Scientist: The target is a probable nicotinate-nucleotide adenylyltransferase from Megasphaera.

Target sequence: MSRNDGTKKGIVLFGGTFNPIHQGHIRLCCSAWKAVHPRLVVLMPTQPFYKELNTEASQRIEMCQRAVENLPFPVAVDGYEIQQGSSCRTYDTLCAMKQKFPDDPLYLLMGSDTFLSFSYWYRWQECGRMAGLLVGMRKSDDREQIEMVKSLVEQDGISVRLLDHQADDISSHDIRQHQEKQREELAPAVYTYIREHHLYGNDTER

Starting minibinder: MKLKAALFAGRLYVLHEGKFYGYPVEIPEGEDPIEVLKTYTQEDLEAALEFAMENPGADSPEAAPPSLRRRLRRR

Modelled complex:
Amino acid sequence: MSRNDGTKKGIVLFGGTFNPIHQGHIRLCCSAWKAVHPRLVVLMPTQPFYKELNTEASQRIEMCQRAVENLPFPVAVDGYEIQQGSSCRTYDTLCAMKQKFPDDPLYLLMGSDTFLSFSYWYRWQECGRMAGLLVGMRKSDDREQIEMVKSLVEQDGISVRLLDHQADDISSHDIRQHQEKQREELAPAVYTYIREHHLYGNDTER
Amino acid sequence: MKLKAALFAGRLYVLHEGKFYGYPVEIPEGEDPIEVLKTYTQEDLEAALEFAMENPGADSPEAAPPSLRRRLRRR
Repeated sequence: MSRNDGTKKGIVLFGGTFNPIHQGHIRLCCSAWKAVHPRLVVLMPTQPFYKELNTEASQRIEMCQRAVENLPFPVAVDGYEIQQGSSCRTYDTLCAMKQKFPDDPLYLLMGSDTFLSFSYWYRWQECGRMAGLLVGMRKSDDREQIEMVKSLVEQDGISVRLLDHQADDISSHDIRQHQEKQREELAPAVYTYIREHHLYGNDTER
Repeated sequence: MKLKAALFAGRLYVLHEGKFYGYPVEIPEGEDPIEVLKTYTQEDLEAALEFAMENPGADSPEAAPPSLRRRLRRR
């Protein structure tokens, strides 16, 4: 009798602009790993439709690769959405992921803010049928509001798991404004990359 | 006590006594639902709750109180 026959660990998809990726994103990946023990976490940098461009997509990918290279579990940085362009929606990405990993359960990892608008995503019900939701919590969250949306999503038969994760309110925007002050919120290799490539302008604290 | 609300799948839901009371709303094209939700005052939520309790099954934003309709049509 096999002790592991037929049990799949799954694939976690984590989309974001990652401009730049920071320790809040990394801690969220760690929380997802602890919750479902996936065989792979896929970071999926996006090309935002309405956001100004202050870094190249290749630079965001490189920073993601540097941020995850020393994690004790498998993480891949996947450029699929960048390659597809701003018209690519998570529904399209999930369809591609189902084709690439047909025998793995899929999980869609997101922050609490993203989760509150999930039901406004293109084909959100089909997204939830393809992937269970893993939702990272923040200290500033109104947990009762998050629980309310969770209950509504689950009425459609979509699996939602709130991760036992109390992320600080770290924002890429604050990091872009205050790299030295926020230095500890960046992986050292990411901070080095930002400085070497002069990303996000001058640091006012030097 | 402060009313709790969510925008979900084209409806504004208010939580009251363990039940969800919802009615349809439109989000202007290009608007972020999270930011739209932040524009509702507690007075707006009280009015939405009262309306939804009195009109179960309302399926058109045009049936909503005028104050709620005006917030959703802001340009």

Colleague: Every structure and outcome here reflects a model's prediction, not a laboratory measurement.

Scientist: The first candidate is A5R, in the binder's first strand, where alanine's backbone hydrogen-bonds to target Q145. Where does it land relative to the starting design, our running best?

Colleague: Far below it, by prediction. Arginine only grazes target Q145 and M148, and the hydrogen bond disappears. The long side chain may keep the strand from settling against the target.

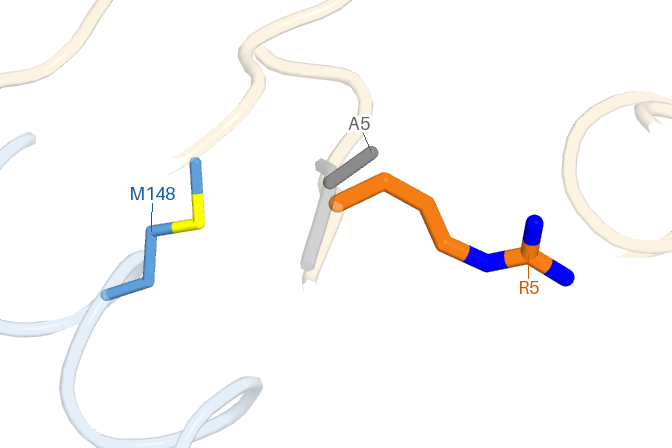
A5R near target M148, with the old side chain gray, the new one orange and target residues blue. The close-ups each come from a single predicted structure, whose polar contacts are dashed; the discussion ignores those that don't recur across predictions.

Scientist: Binder L7, on the same strand, rests against target Y120. Following L7R, how does binding compare with the running best?

Colleague: It is predicted to be much worse. Arginine merely brushes Y120, and binder A5 loses its hydrogen bond. A flexible, charged chain probably cannot reproduce leucine's nonpolar fit.

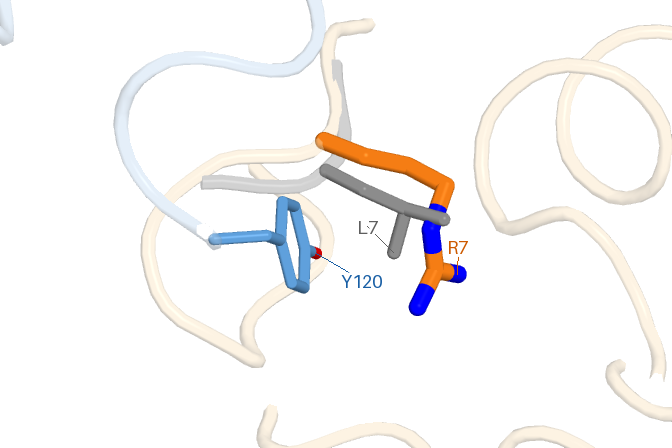
L7R near target Y120.

Scientist: P33, in the binder's first helix, also leans on target Y120. Is P33E a tighter or a looser binder?

Colleague: Far looser, the model says, and it finds no reliable placement for the binder. Proline's rigid, nonpolar ring may suit the tyrosine better than a charge does.

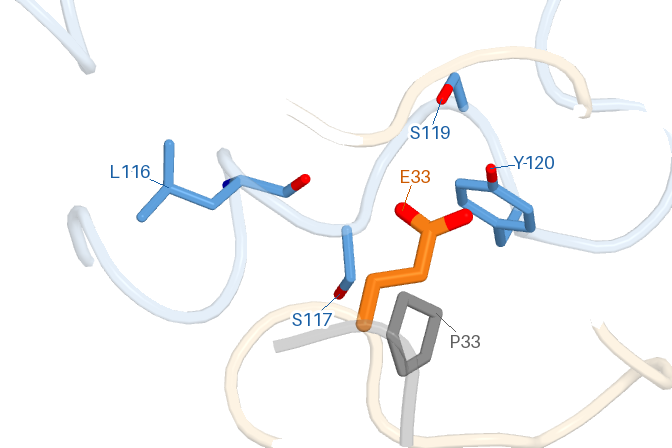
P33E laid onto the earlier design's pose, near target L116, S117, S119 and Y120.

Scientist: Next come A6Q and G10L together. Binder A6 touches target M148, and the backbone of loop residue G10 hydrogen-bonds to target Y120. Is the pair an improvement or a liability?

Colleague: A large predicted liability, again leaving the pose uncertain. Glutamine may be too polar there, or the loop may need glycine's flexibility. We cannot separate the two.

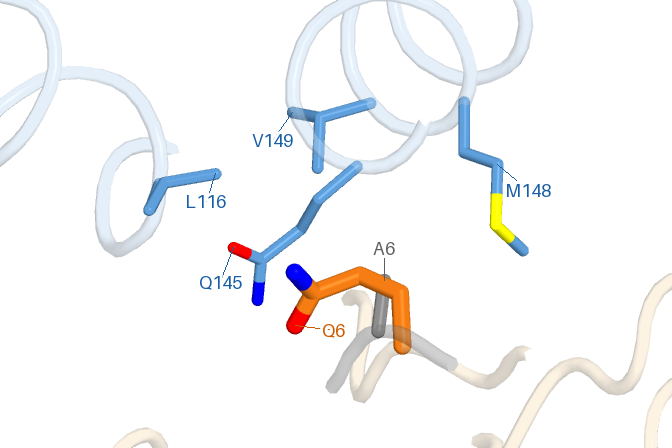
A6Q near target L116, Q145, M148 and V149.

Scientist: Y13, in the binder's second strand, lies against target L152. Does binding survive Y13W intact?

Colleague: Yes, it is predicted to stay about the same, so we keep tyrosine. Tryptophan still meets L152, though binder A5 and A9 each lose a contact. The bigger ring apparently adds little.

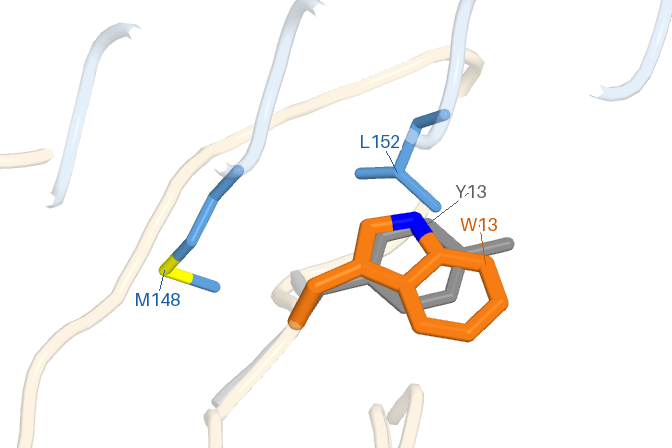
Y13W near target M148 and L152.

Scientist: L7V shortens the binder's leucine against target Y120. Where does that candidate stand?

Colleague: Behind the running best in predicted binding. Valine still reaches Y120, but binder A6 slips off target M148 and binder A9 off target W124. The shorter, branched chain may seat the strand differently.

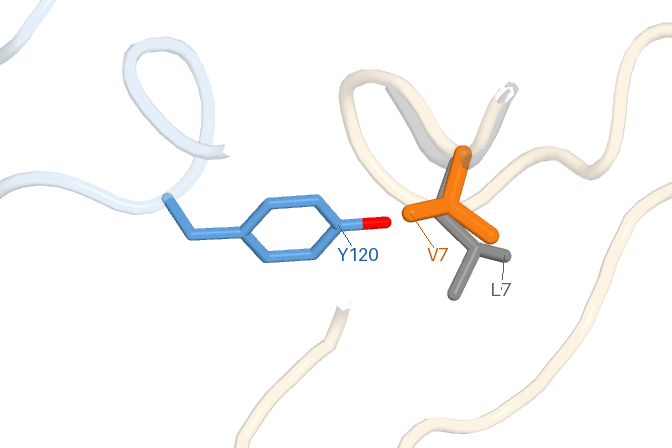
L7V near target Y120.

Scientist: A6W alone replaces the binder's alanine beside target M148. Where does it land?

Colleague: Far below the running best in the predictions. Tryptophan reaches target Q145, M148 and V149, but binder K4, A9 and L15 all lose contacts. Its bulk probably pushes the neighbors away.

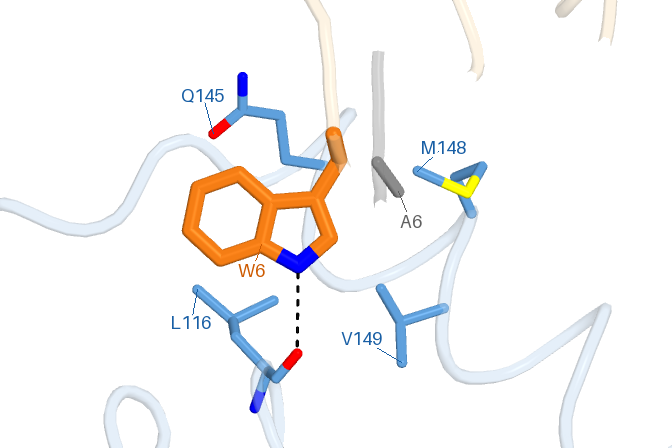
A6W near target L116, Q145, M148 and V149.

Scientist: L15, in the binder's second strand, sits on target M148. How does binding compare after L15K?

Colleague: It is predicted to be better, making this the running best. Lysine keeps M148 and adds a salt bridge to target E144. Its hydrocarbon stem and charged tip seem to suit this border between nonpolar and acidic surface, although binder A6 and A9 lose some packing.

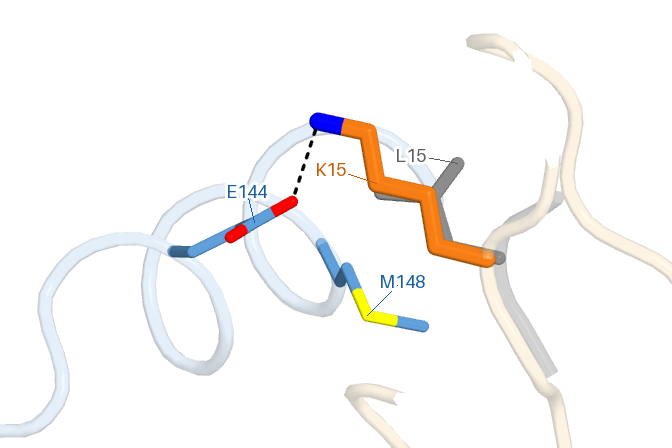
L15K near target E144 and M148.

Scientist: Binder A9, in a loop, makes a backbone hydrogen bond to target S119. Is A9I tighter or looser?

Colleague: Much looser, as modelled. The bond persists, and isoleucine even packs against target S119 and Y120, so the contacts don't explain the loss.

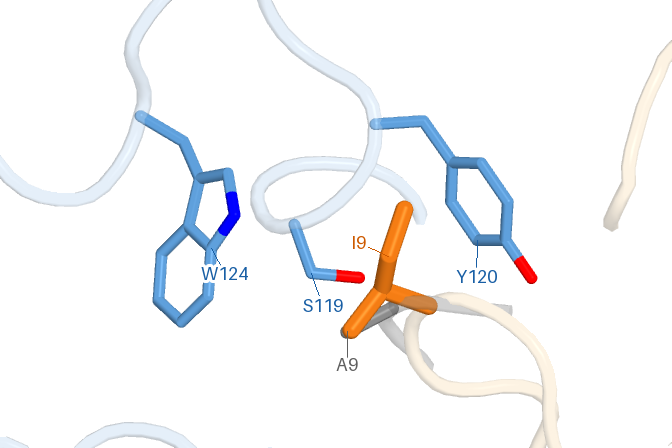
A9I near target S119, Y120 and W124.

Scientist: A9N changes that same S119-bonded residue, paired with D32K, where the binder's loop aspartate grazes target S117. Do they help or hurt?

Colleague: Neither; the prediction is roughly neutral, and we keep neither. Asparagine makes backbone hydrogen bonds to target S119 and Y120 and touches W124, while lysine finds no lasting partner. Binder K4, A5 and L7 lose contacts, perhaps offsetting the gains.

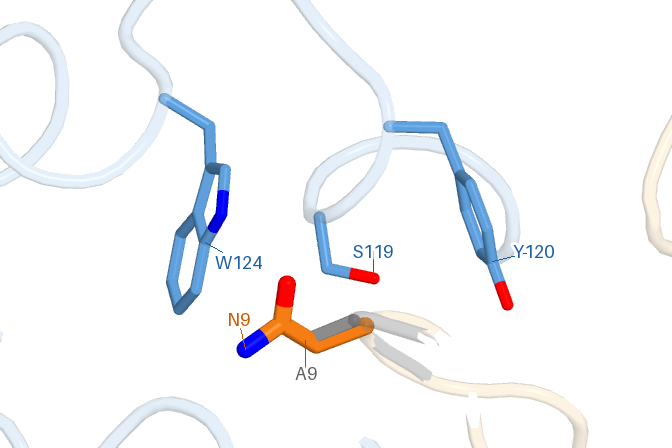
A9N near target S119, Y120 and W124.

Scientist: In the running best, binder A6 only brushes target Q145, M148 and V149. Does binding survive A6V?

Colleague: Yes, and it is predicted to improve, so valine stays. It nestles against all three, and binder F8 now reaches V149 too. Valine probably fills a hollow that alanine leaves partly empty and tryptophan overfills.

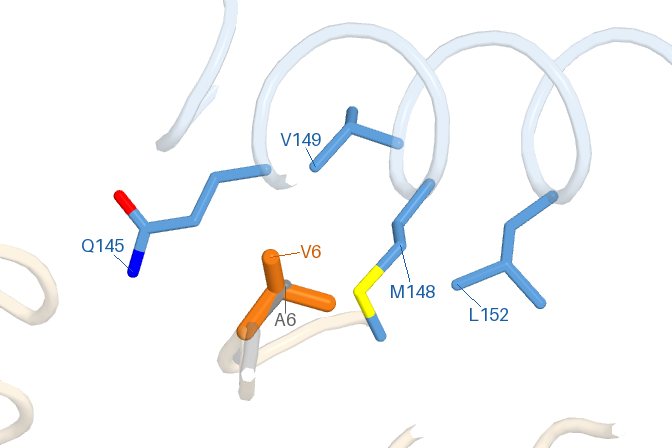
A6V near target Q145, M148, V149 and L152.

Scientist: Binder Y40, in a loop, has no consistent contact with the target. Where does Y40F stand?

Colleague: About level with the running best in predicted binding, so it isn't adopted. Phenylalanine doesn't engage the target either, and the hydroxyl seems unimportant.

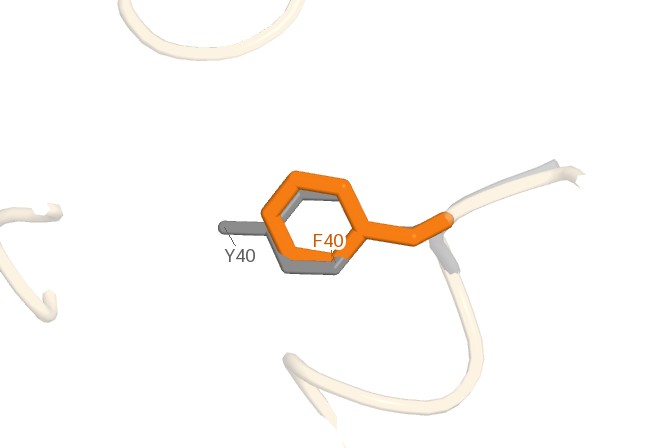
Y40F, with no target residue close enough to draw.

Scientist: Now F20M with F51E. F20, in the binder's third strand, covers target M148, S151 and L152, while F51, in its second helix, has no lasting target contact. Where does the pair land?

Colleague: Above the running best, by prediction, and both swaps carry forward. Methionine holds M148 and L152 but releases S151, and glutamate stays clear of the target. A flexible nonpolar chain may fit well here, but neither swap can claim the credit alone.

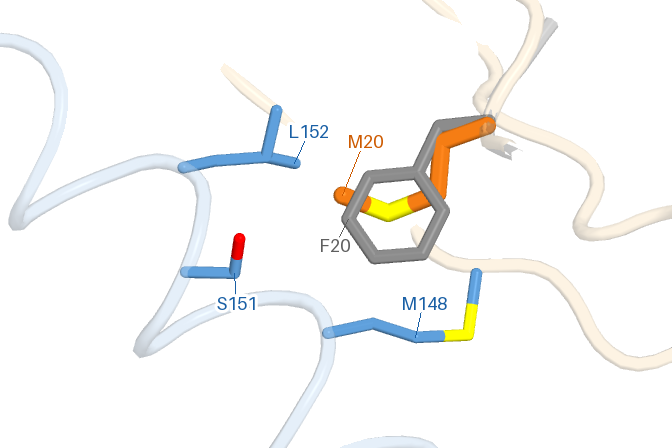
F20M near target M148, S151 and L152.

Scientist: L7A trims the binder's leucine at target Y120 to a methyl group. How does binding compare?

Colleague: It is predicted to be worse. Alanine still touches Y120, and binder F8 gains a backbone hydrogen bond to it, but binder I34 loses target D113. With arginine and valine also falling short, leucine's size and nonpolar shape seem to matter.

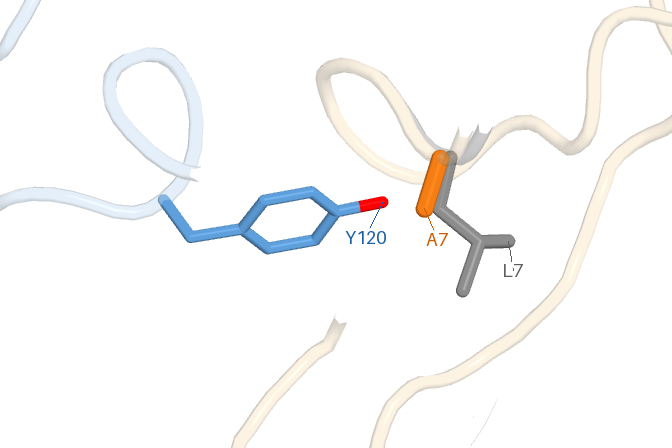
L7A near target Y120.

Scientist: F8I comes with L37I. F8, in the binder's first strand, contacts target S119, W124, V149, L152 and V153, while helix residue L37 skims target Q145. Tighter or looser?

Colleague: Far looser, the model predicts. I8 no longer reaches W124 or V153, and I37 has no stable target contact. Losing the broad aromatic ring is a plausible cause, though the pairing leaves that unproven.

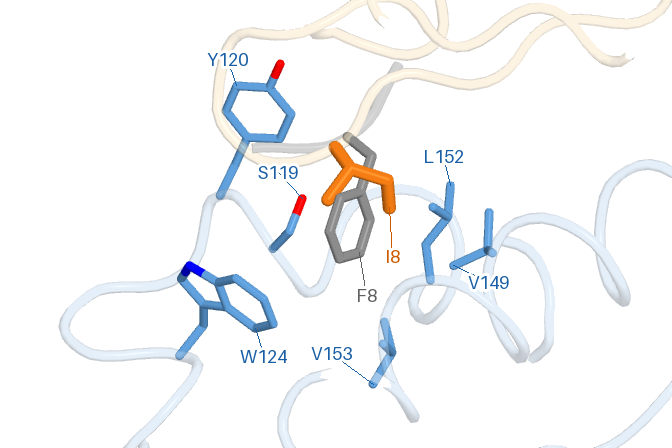
F8I near target S119, Y120, W124, V149, L152 and V153.

Scientist: Y13E puts an acid where the binder's tyrosine meets target L152. Is that an improvement or a liability?

Colleague: Neither, as computed, so tyrosine remains. Glutamate still touches L152, though binder K15 loses its packing on target E144. Accepting both tryptophan and glutamate suggests a forgiving position.

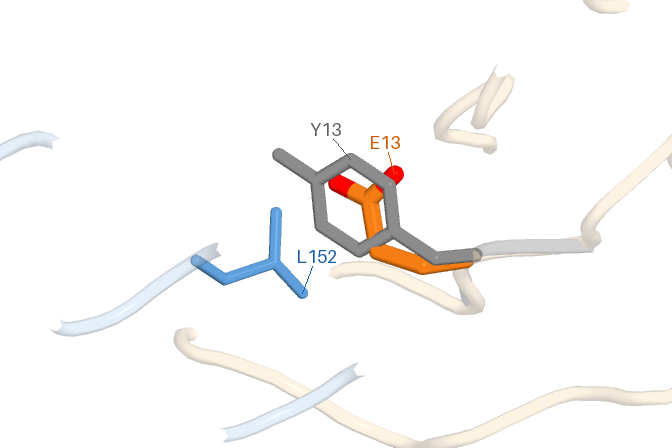
Y13E near target L152.

Scientist: Binder M20 lies across target M148 and L152. Does binding survive M20S?

Colleague: No, predicted binding weakens sharply, and the model cannot place the binder with confidence. Serine is probably too small and polar to cover the patch that methionine and phenylalanine both reach.

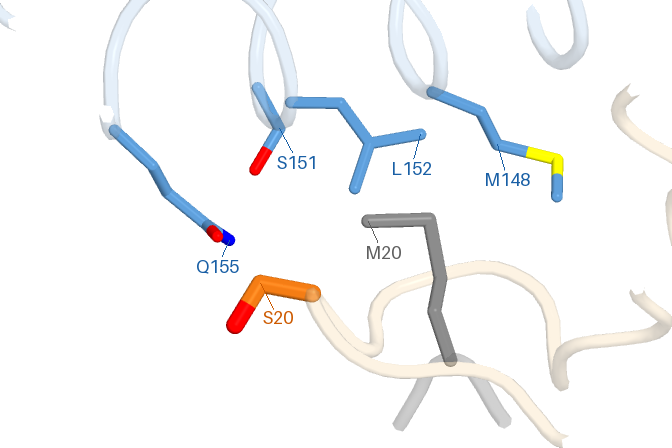
M20S laid onto the earlier design's pose, near target M148, S151, L152 and Q155.

Scientist: A9R comes with I27F. Binder A9 hydrogen-bonds to target S119 through its backbone, and loop residue I27 rests on target Y120. Where does this candidate stand?

Colleague: Behind the running best in the predictions. Arginine keeps the bond, touches target W124 and forms a salt bridge with target D156. Phenylalanine stays on Y120, but binder F8 loses target V149. Either swap could be responsible, and the new salt bridge doesn't make up the difference.

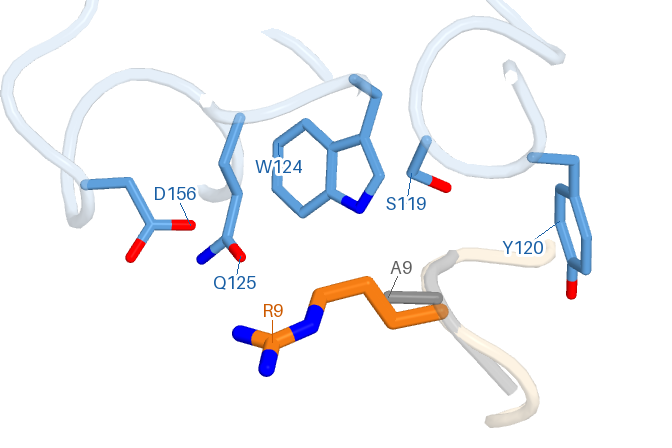
A9R near target S119, Y120, W124, Q125 and D156.

Scientist: Which design is best overall?

Colleague: The one carrying A6V, L15K, F20M and F51E. It is predicted to bind far better than the start, with a confidently modelled interface.

Final sequence: MKLKAVLFAGRLYVKHEGKMYGYPVEIPEGEDPIEVLKTYTQEDLEAALEEAMENPGADSPEAAPPSLRRRLRRR

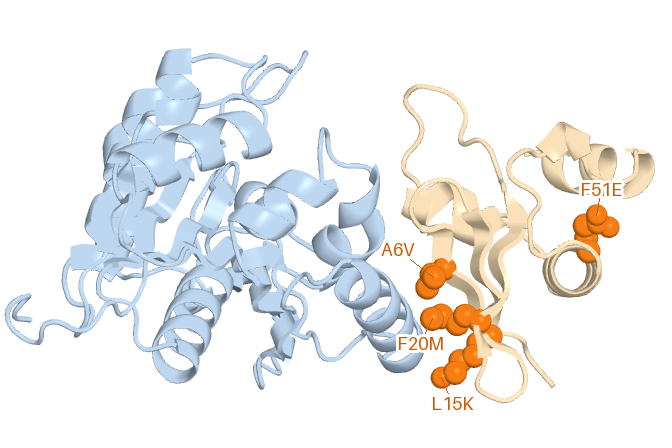
The final complex, with the target pale blue, the binder pale orange and side chains differing from the start as orange spheres.

Scientist: So what does this target want from a binder?

Colleague: The predictions favor nonpolar side chains of the right size against its helices. On the binder, that means valine at position 6 against target M148 and V149, methionine or phenylalanine at 20 over M148 and L152, and probably an aromatic ring at 8 reaching W124 and V153. Target Y120 is flanked by binder L7, I27 and P33.

At the acidic edge, the predictions favor lysine at binder position 15 for target E144, alongside binder K4, which pairs with target D142. Small binder residues A5, A9 and G10 supply backbone hydrogen bonds to target Q145, S119 and Y120, while binder positions 13 and 40 appear tolerant.

The swaps they disfavor are arginine at binder position 5, tryptophan at 6, arginine or shorter chains at 7, isoleucine at 9, serine at 20 and glutamate at 33. Extra contacts at one position don't ensure better predicted binding, especially when its neighbors lose theirs.